The binder, an antibody Fv, covers a helix near the C-terminus of an SMI1/KNR4 family protein from Bacillales, along with a neighbouring strand and loops from either end of the chain. This surface mixes charged side chains with tyrosine rings.

Target: MIFEKISFYPGKITYEDFDIDINKPLDFEDDGLKEDMFKVQYPDNFILDIGWYSGVNKFNIYIIKDFDWDNPIKKTECDLVDLYSKTETYAVYIRDLLSN

Starting Fv: VH: QVQLQQSDAELVKPGASVKISCKASGYDFTEYLMHWVKQKPEQGLEWIGYIDPDNGITKYNEKFKGKATLTADKSSSTAYMQLNSLTSEDSAVYFCKMGHPGYWGQGTTLTVSS VL: DIVMTQSQKFMSTSLGNRVSVTCKASQNIGNNVAWFQQKPGQSPKTLIYSASNRLSGVPDRFTGSGSGTDFTLTINNVQSEDLAEYFCQQNFNLPNTFGGGTKLEIK

Predicted complex (target, then binder):
């Protein structure tokens, strides 16, 4: 798993489909680059979502609340080199938000 | 390179308020939570709270509710912590700390002298 | 609150030795531990995050290990500039909490 050292607690990974070789330069024609690549479901209807948007040739990382995809809590675009670190940042961010 | 530059040391009288600043550079200020930490030699390190500079959402350690107020100014990439109703127990070094992976400011020494 | 315990308050060693600083969490926190170095008169500096990941610019003689409840910072080939206090911190739950610190002396 690409994110095996990232804790997503208290979320649960509900979708993971990374069919790309992260140790090679990206091939923008790779069928593994798709809009639904990784999803974590959290309490309080928070979702962390990762996909590839071919229109801009970037990964998109979203934090969504209450299924409001039009108004994400957080959204960022990144290249593969930054994907792990930004995903970890967002996982820690959600965990801190949901702590009591 | 990430840098968190805090305001200068403060010497204040009991009952006063103080506002400590933390100016961020070298990263996207709005993408990370900003945490605040208190350090006293005999009591160690204590987490005060955080602010999300993007939207102003805060969370406080229960021990510091009513004592600390966290704010942020996106346009200047600066976070602030106001401490109210100061007593000698508030004398400490205060740090801002970027969220994960966790870069620290240089610290601001607060001395509350009766 | 999660209690982080560093049972050794003081440690003394010689240049070139290997030392291990330990930290115990009061519950399972996965790998959600960071280690900080604080030299006298200075602010803390992050060495290790996520239990074992070295922050950029940190010498490779610093290593972190452990998961769950028991965590270790190991300093190989101790140098004179390693004179500092070392803290663990959990970032699993709020409030984030710190160990009491371990002061390392170089003789």

Numbering runs sequentially along each chain, not by an antibody scheme. Binder residues carry a VH or VL label, and unlabelled residues belong to the target. Every structure and binding change here is computed by a model, not measured. Each design is compared with the parent sequence, the best one up to that point.

## Design 1: VL S50G

VL Ser50, in CDR-L2, hydrogen bonds to Glu88 on the target helix. In terms of predicted binding, S50G is a step backward from the parent sequence. The model cannot place the variant reliably. Glycine removes the hydroxyl and frees the backbone, either of which could unsettle the loop.

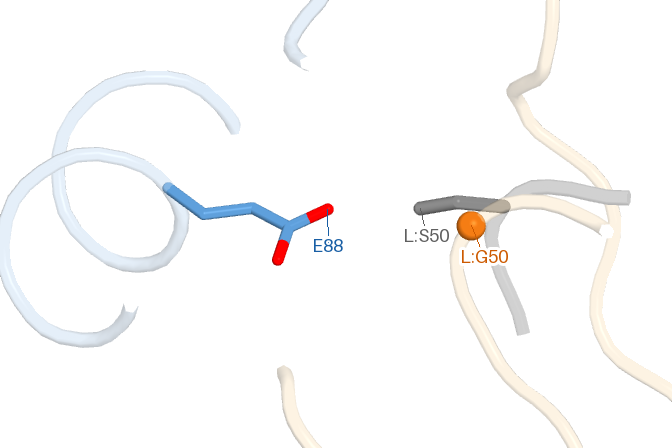
VL S50G beside Glu88, with the old side chain gray, the new one orange and target residues blue. The close-ups each come from a single predicted structure, whose polar contacts are dashed; the discussion ignores those that don't recur across predictions.

## Design 2: VL S52F

VL Ser52, further along CDR-L2, only grazes Lys5. Once S52F is introduced, the Fv is predicted to bind about as tightly as before, and the edit is not kept. The ring rests against Lys5, but covering a flexible lysine at the rim probably earns little.

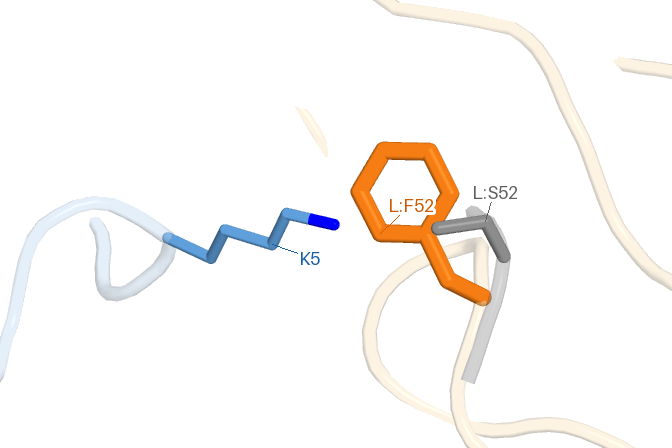
VL S52F and target Lys5.

## Design 3: VH Y50H, VL N32E, VL N93M

VH Tyr50 (CDR-H2) lies against Asp96 and hydrogen bonds to the backbone of Asp96 and Leu97. VL Asn32 (CDR-L1) hydrogen bonds to Arg95, and VL Asn93 (CDR-L3) brushes Tyr9 and Ser99. Under these edits, predicted affinity drops sharply. No dependable complex emerges. Histidine may be too short to reach the backbone as tyrosine does, but the blame cannot be assigned to one edit.

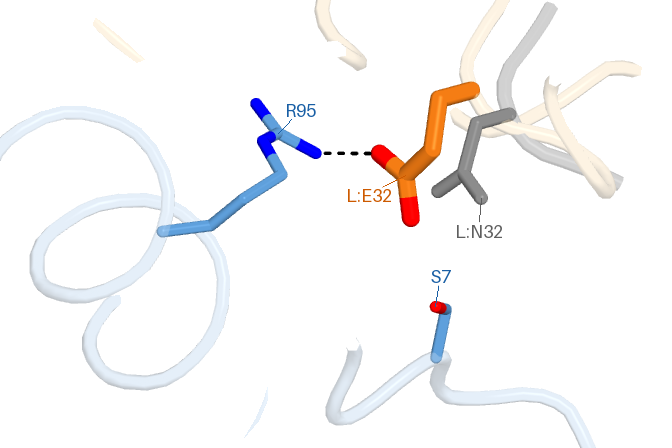
VL N32E with target Ser7 and Arg95.

## Design 4: VL N93S

This time VL Asn93, with its faint contact to Tyr9 and Ser99, changes alone. Swap in N93S and the Fv is expected to bind much like the parent sequence, which stays in place. Serine just skims Ser99, suggesting that the amide contributes little.

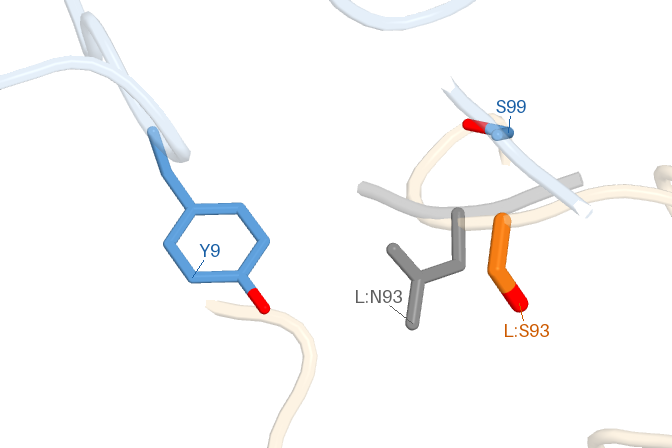
VL N93S with target Tyr9 and Ser99.

## Design 5: VL L94G

VL Leu94, in CDR-L3, sits against Asp96 and Ser99. With L94G, the computed verdict for binding is no real change, and leucine stays.

Glycine forms a backbone-to-backbone hydrogen bond with Ser99. VH Trp47 and VH Tyr50 now meet Asn100, and VH Lys59 trades the backbone of Leu97 and Ser99 for that of Asn100. VL Asn91 loses its backbone bond to Arg95. The target's tail seems to resettle, with gains offsetting losses.

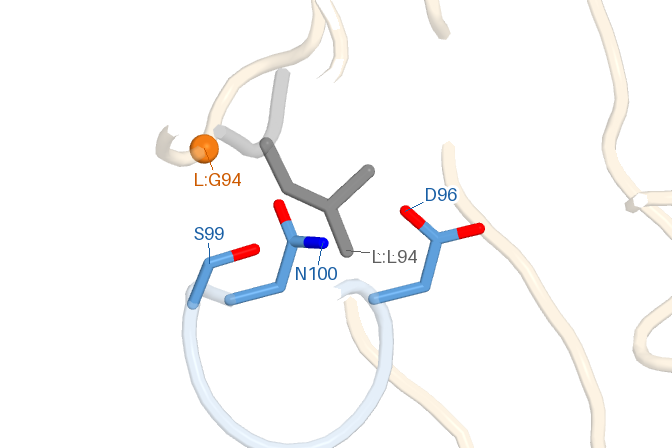
VL L94G with target Asp96, Ser99 and Asn100.

## Design 6: VL S52G

This edit removes the side chain of VL Ser52, which lightly touches Lys5. The predicted outcome of S52G for target engagement is essentially no change, so it is set aside. Glycine has no lasting contact, and VH Tyr50 loses its bond to the Leu97 backbone. With phenylalanine also neutral, this position appears peripheral.

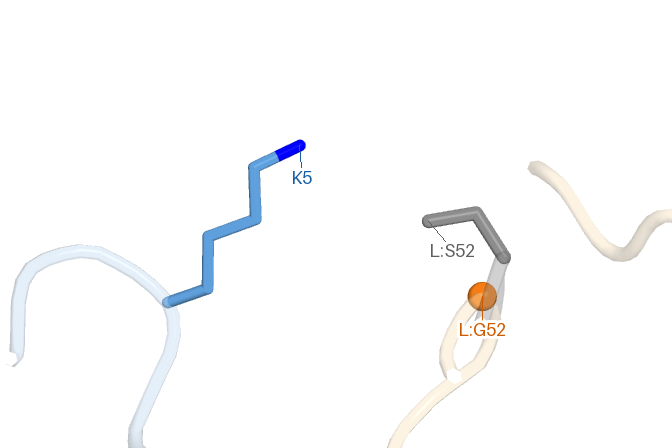
VL S52G and target Lys5.

## Design 7: VH D52T

VH Asp52, in CDR-H2, forms a salt bridge with Lys74 on the strand, and both hydrogen bonds to and leans on Tyr93 of the helix. For predicted binding, D52T is a setback relative to the parent sequence. The variant's placement is uncertain. Threonine is neutral and branched, so it probably cannot link the lysine and tyrosine as the carboxylate does.

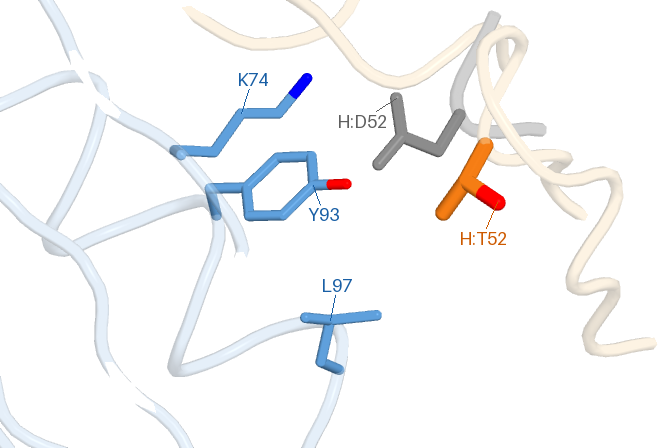
VH D52T with target Lys74, Tyr93 and Leu97.

## Design 8: VL S50R

VL Ser50, the hydrogen-bond partner of Glu88, now becomes arginine. Once S50R is introduced, the Fv becomes a far weaker binder in the model. No trustworthy pose results. Arginine could in principle pair with glutamate, but it may be too bulky here, and Lys5 is close enough to repel it. Taken with the glycine result, this suggests that the site suits a small side chain on a restrained backbone.

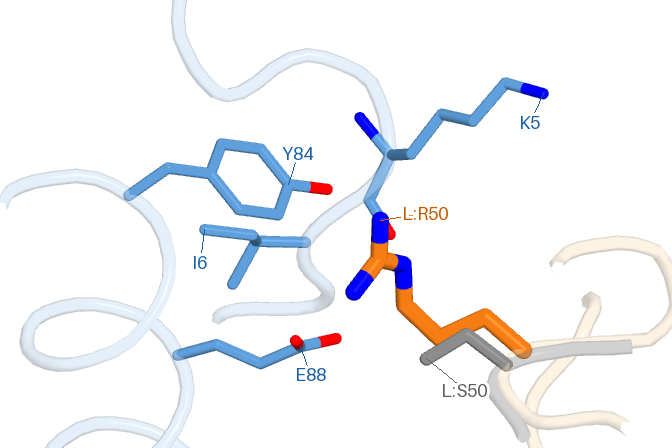
VL S50R laid onto the parent's pose, with target Lys5, Ile6, Tyr84 and Glu88.

## Design 9: VH Y32H

VH Tyr32, in CDR-H1, rests on Thr89 of the helix. Under Y32H, predicted affinity rises greatly, and this design becomes the parent sequence. Histidine rests on the same threonine, so the contacts do not explain the gain. A smaller, more polar ring may simply fit better.

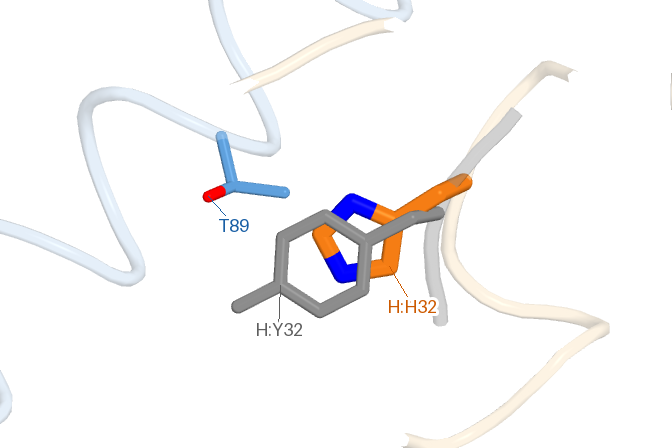
VH Y32H and target Thr89.

## Design 10: VH D54S, VL G30R, VL N32L

VH Asp54 (CDR-H2) forms a salt bridge with Lys74. In CDR-L1, VL Gly30 has no stable contact, while VL Asn32 hydrogen bonds to Ser7 and Arg95 in the current parent. Swap in these edits and the Fv ends up a stronger predicted binder, so all three carry forward.

VH Ser54 holds Lys74 through a hydrogen bond. VL Arg30 lies against Tyr9, and VL Leu32 against Tyr9 and Arg95. Burying the tyrosine ring and the arginine's aliphatic stem may outweigh the polar contacts given up, though no edit is tested alone. VL Ser50 also loses its bond to Glu88, so that bond is apparently dispensable here.

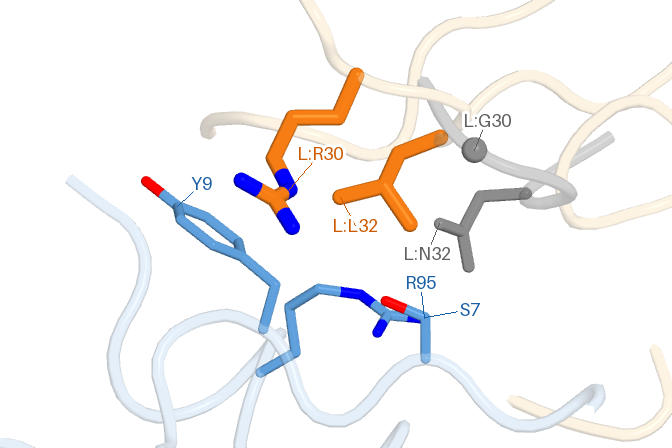
VL N32L and G30R with target Ser7, Tyr9 and Arg95.

## Design 11: VH E31W, VH H100Q, VL N96R

VH Glu31 (CDR-H1) hydrogen bonds to Tyr90 and lies against it. VH His100 (CDR-H3) hydrogen bonds to Glu88 and nestles against Glu88 and Val92. VL Asn96 (CDR-L3) hardly reaches Asp96. With these edits, the computed verdict for binding is severe impairment. The model finds no convincing arrangement. Disturbed helix contacts or crowding by the larger residues could be responsible, and these cannot be separated.

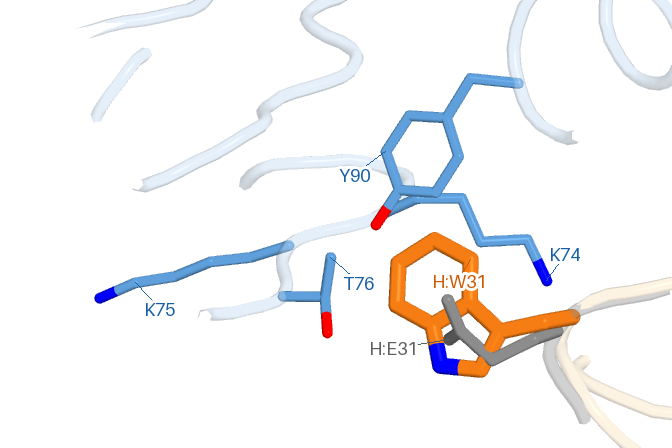
VH E31W with target Lys74, Lys75, Thr76 and Tyr90.

## Design 12: VL R30K, VL N31G, VL N53W

VL Arg30 lies against Tyr9, VL Asn31 grazes Ser7, and VL Asn53 (CDR-L2) hydrogen bonds to the Lys5 backbone. The predicted outcome of these edits for target engagement is a loss. VL Lys30 still meets Tyr9, VL Gly31 has no persistent contact, and VL Trp53 leans on Lys5 without the hydrogen bond. That missing bond, a looser CDR-L1 or the loss of arginine's flat guanidinium group could each contribute.

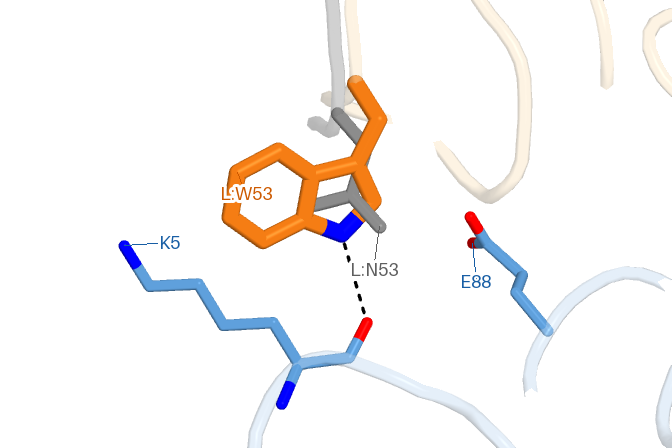
VL N53W with target Lys5 and Glu88.

## Design 13: VH E31R, VH Y50M, VH H100W

These residues line the helix: VH Glu31 bonds to Tyr90, VH Tyr50 to the backbone of Asp96 and Leu97, and VH His100 to Glu88. In terms of predicted binding, the edits are a long step backward from the parent sequence. The complex cannot be modelled with confidence. Arginine brings positive charge toward a lysine-rich patch, methionine lacks tyrosine's hydroxyl, and tryptophan may overfill the histidine's space. Any of these could matter.

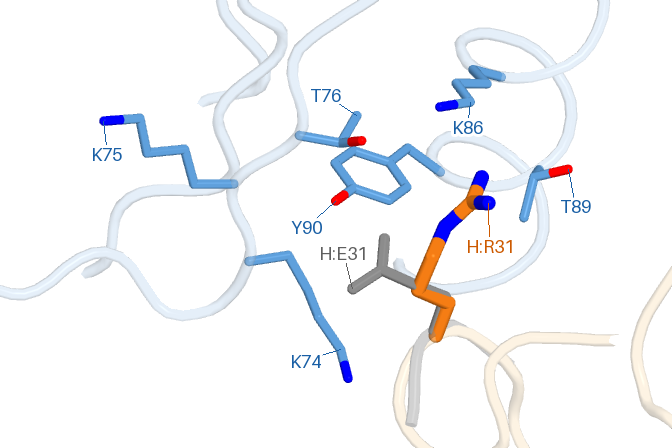
VH E31R with target Lys74, Lys75, Lys86 and Tyr90.

## Design 14: VL L94P

In the current parent, VL Leu94 rests on Ser99. Once L94P is introduced, the Fv is predicted to bind more weakly. Proline contacts Ser99 and Asn100, and VL Asn93 gains a bond to the Asn100 backbone, but VH His35 loses its hydrogen bond to Asp96. Since glycine was tolerated in an earlier parent, proline's rigid backbone is a likelier cause than the missing leucine.

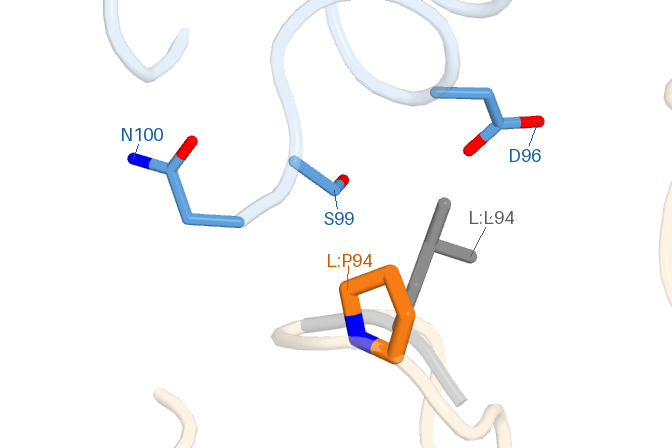
VL L94P with target Asp96, Ser99 and Asn100.

## Design 15: VL N96H

VL Asn96 makes only marginal contact with the target's Asp96. Under N96H, predicted affinity goes up, and the edit joins the parent sequence. Histidine hydrogen bonds to Asp96. Its slightly longer reach probably closes the gap, giving a partner to a carboxylate that binding shields from water.

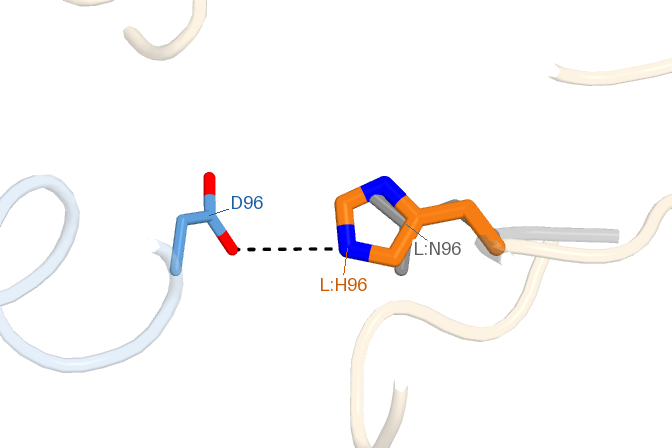
VL N96H and target Asp96.

## Design 16: VL L55Q

VL Leu55, in CDR-L2, has no regular contact with the target. Swap in L55Q and the Fv is expected to bind about as well as the parent sequence, which is retained. Glutamine is also out of reach, which likely explains the indifference.

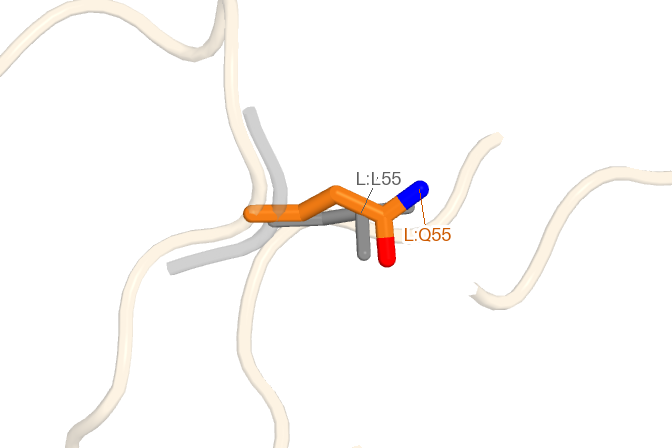
VL L55Q, with no target residue close enough to draw.

## Design 17: VL F92I

VL Phe92, in CDR-L3, sits against Tyr9. With F92I, the computed verdict for binding is little or no change, and phenylalanine stays. Isoleucine keeps the Tyr9 contact and adds a backbone hydrogen bond to Ser99. A nonpolar side chain seems sufficient here without being aromatic.

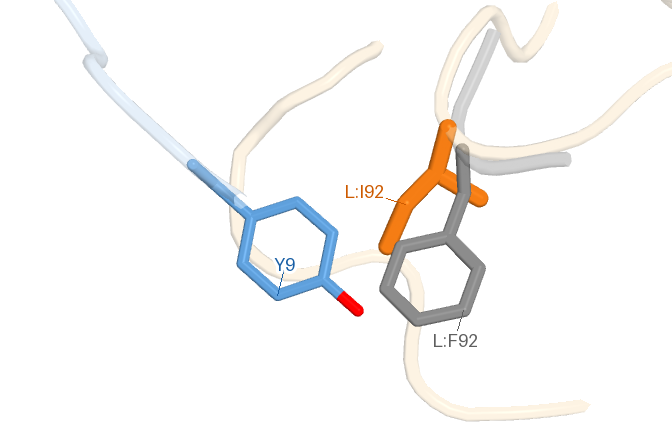
VL F92I and target Tyr9.

## What the target wants

Design 15 is the best overall, carrying VH Y32H and D54S with VL G30R, N32L and N96H. It is predicted to bind far better than the starting Fv, with a confidently modelled interface.

Final Fv: VH: QVQLQQSDAELVKPGASVKISCKASGYDFTEHLMHWVKQKPEQGLEWIGYIDPSNGITKYNEKFKGKATLTADKSSSTAYMQLNSLTSEDSAVYFCKMGHPGYWGQGTTLTVSS VL: DIVMTQSQKFMSTSLGNRVSVTCKASQNIRNLVAWFQQKPGQSPKTLIYSASNRLSGVPDRFTGSGSGTDFTLTINNVQSEDLAEYFCQQNFNLPHTFGGGTKLEIK

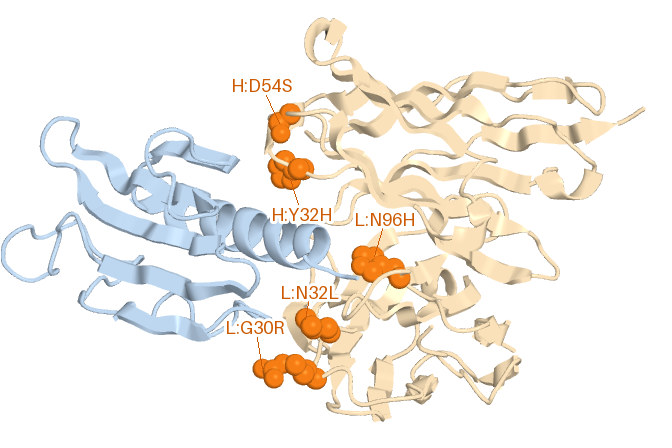
The final complex, with the target pale blue, the binder pale orange and side chains that differ from the start as orange spheres.

Along the helix, the predictions favor compact rings and well-placed hydrogen bonds. Histidine at VH 32, over Thr89, gives the largest gain, and histidine at VL 96 joins VH His35 in bonding to Asp96. VH Glu31 holds Tyr90, VH Leu33 covers Tyr93 and Asp96, and VH His100 and VL Tyr49 engage Glu88. VH Tyr50 and VH Lys59 bind the backbone at the helix's end. Replacements at VH 31, 50 and 100 are only tested in groups, but each such group is predicted to bind far worse.

At Lys74, the predictions favor keeping the carboxylate of VH Asp52, while serine can serve at VH 54. Around Tyr9 they favor broad, largely nonpolar cover from VL Arg30, VL Leu32 and phenylalanine or isoleucine at VL 92.

They argue against glycine or arginine at VL 50, threonine at VH 52 and proline at VL 94. The single edits tried at VL 52, 55 and 93 leave predicted binding about where it was.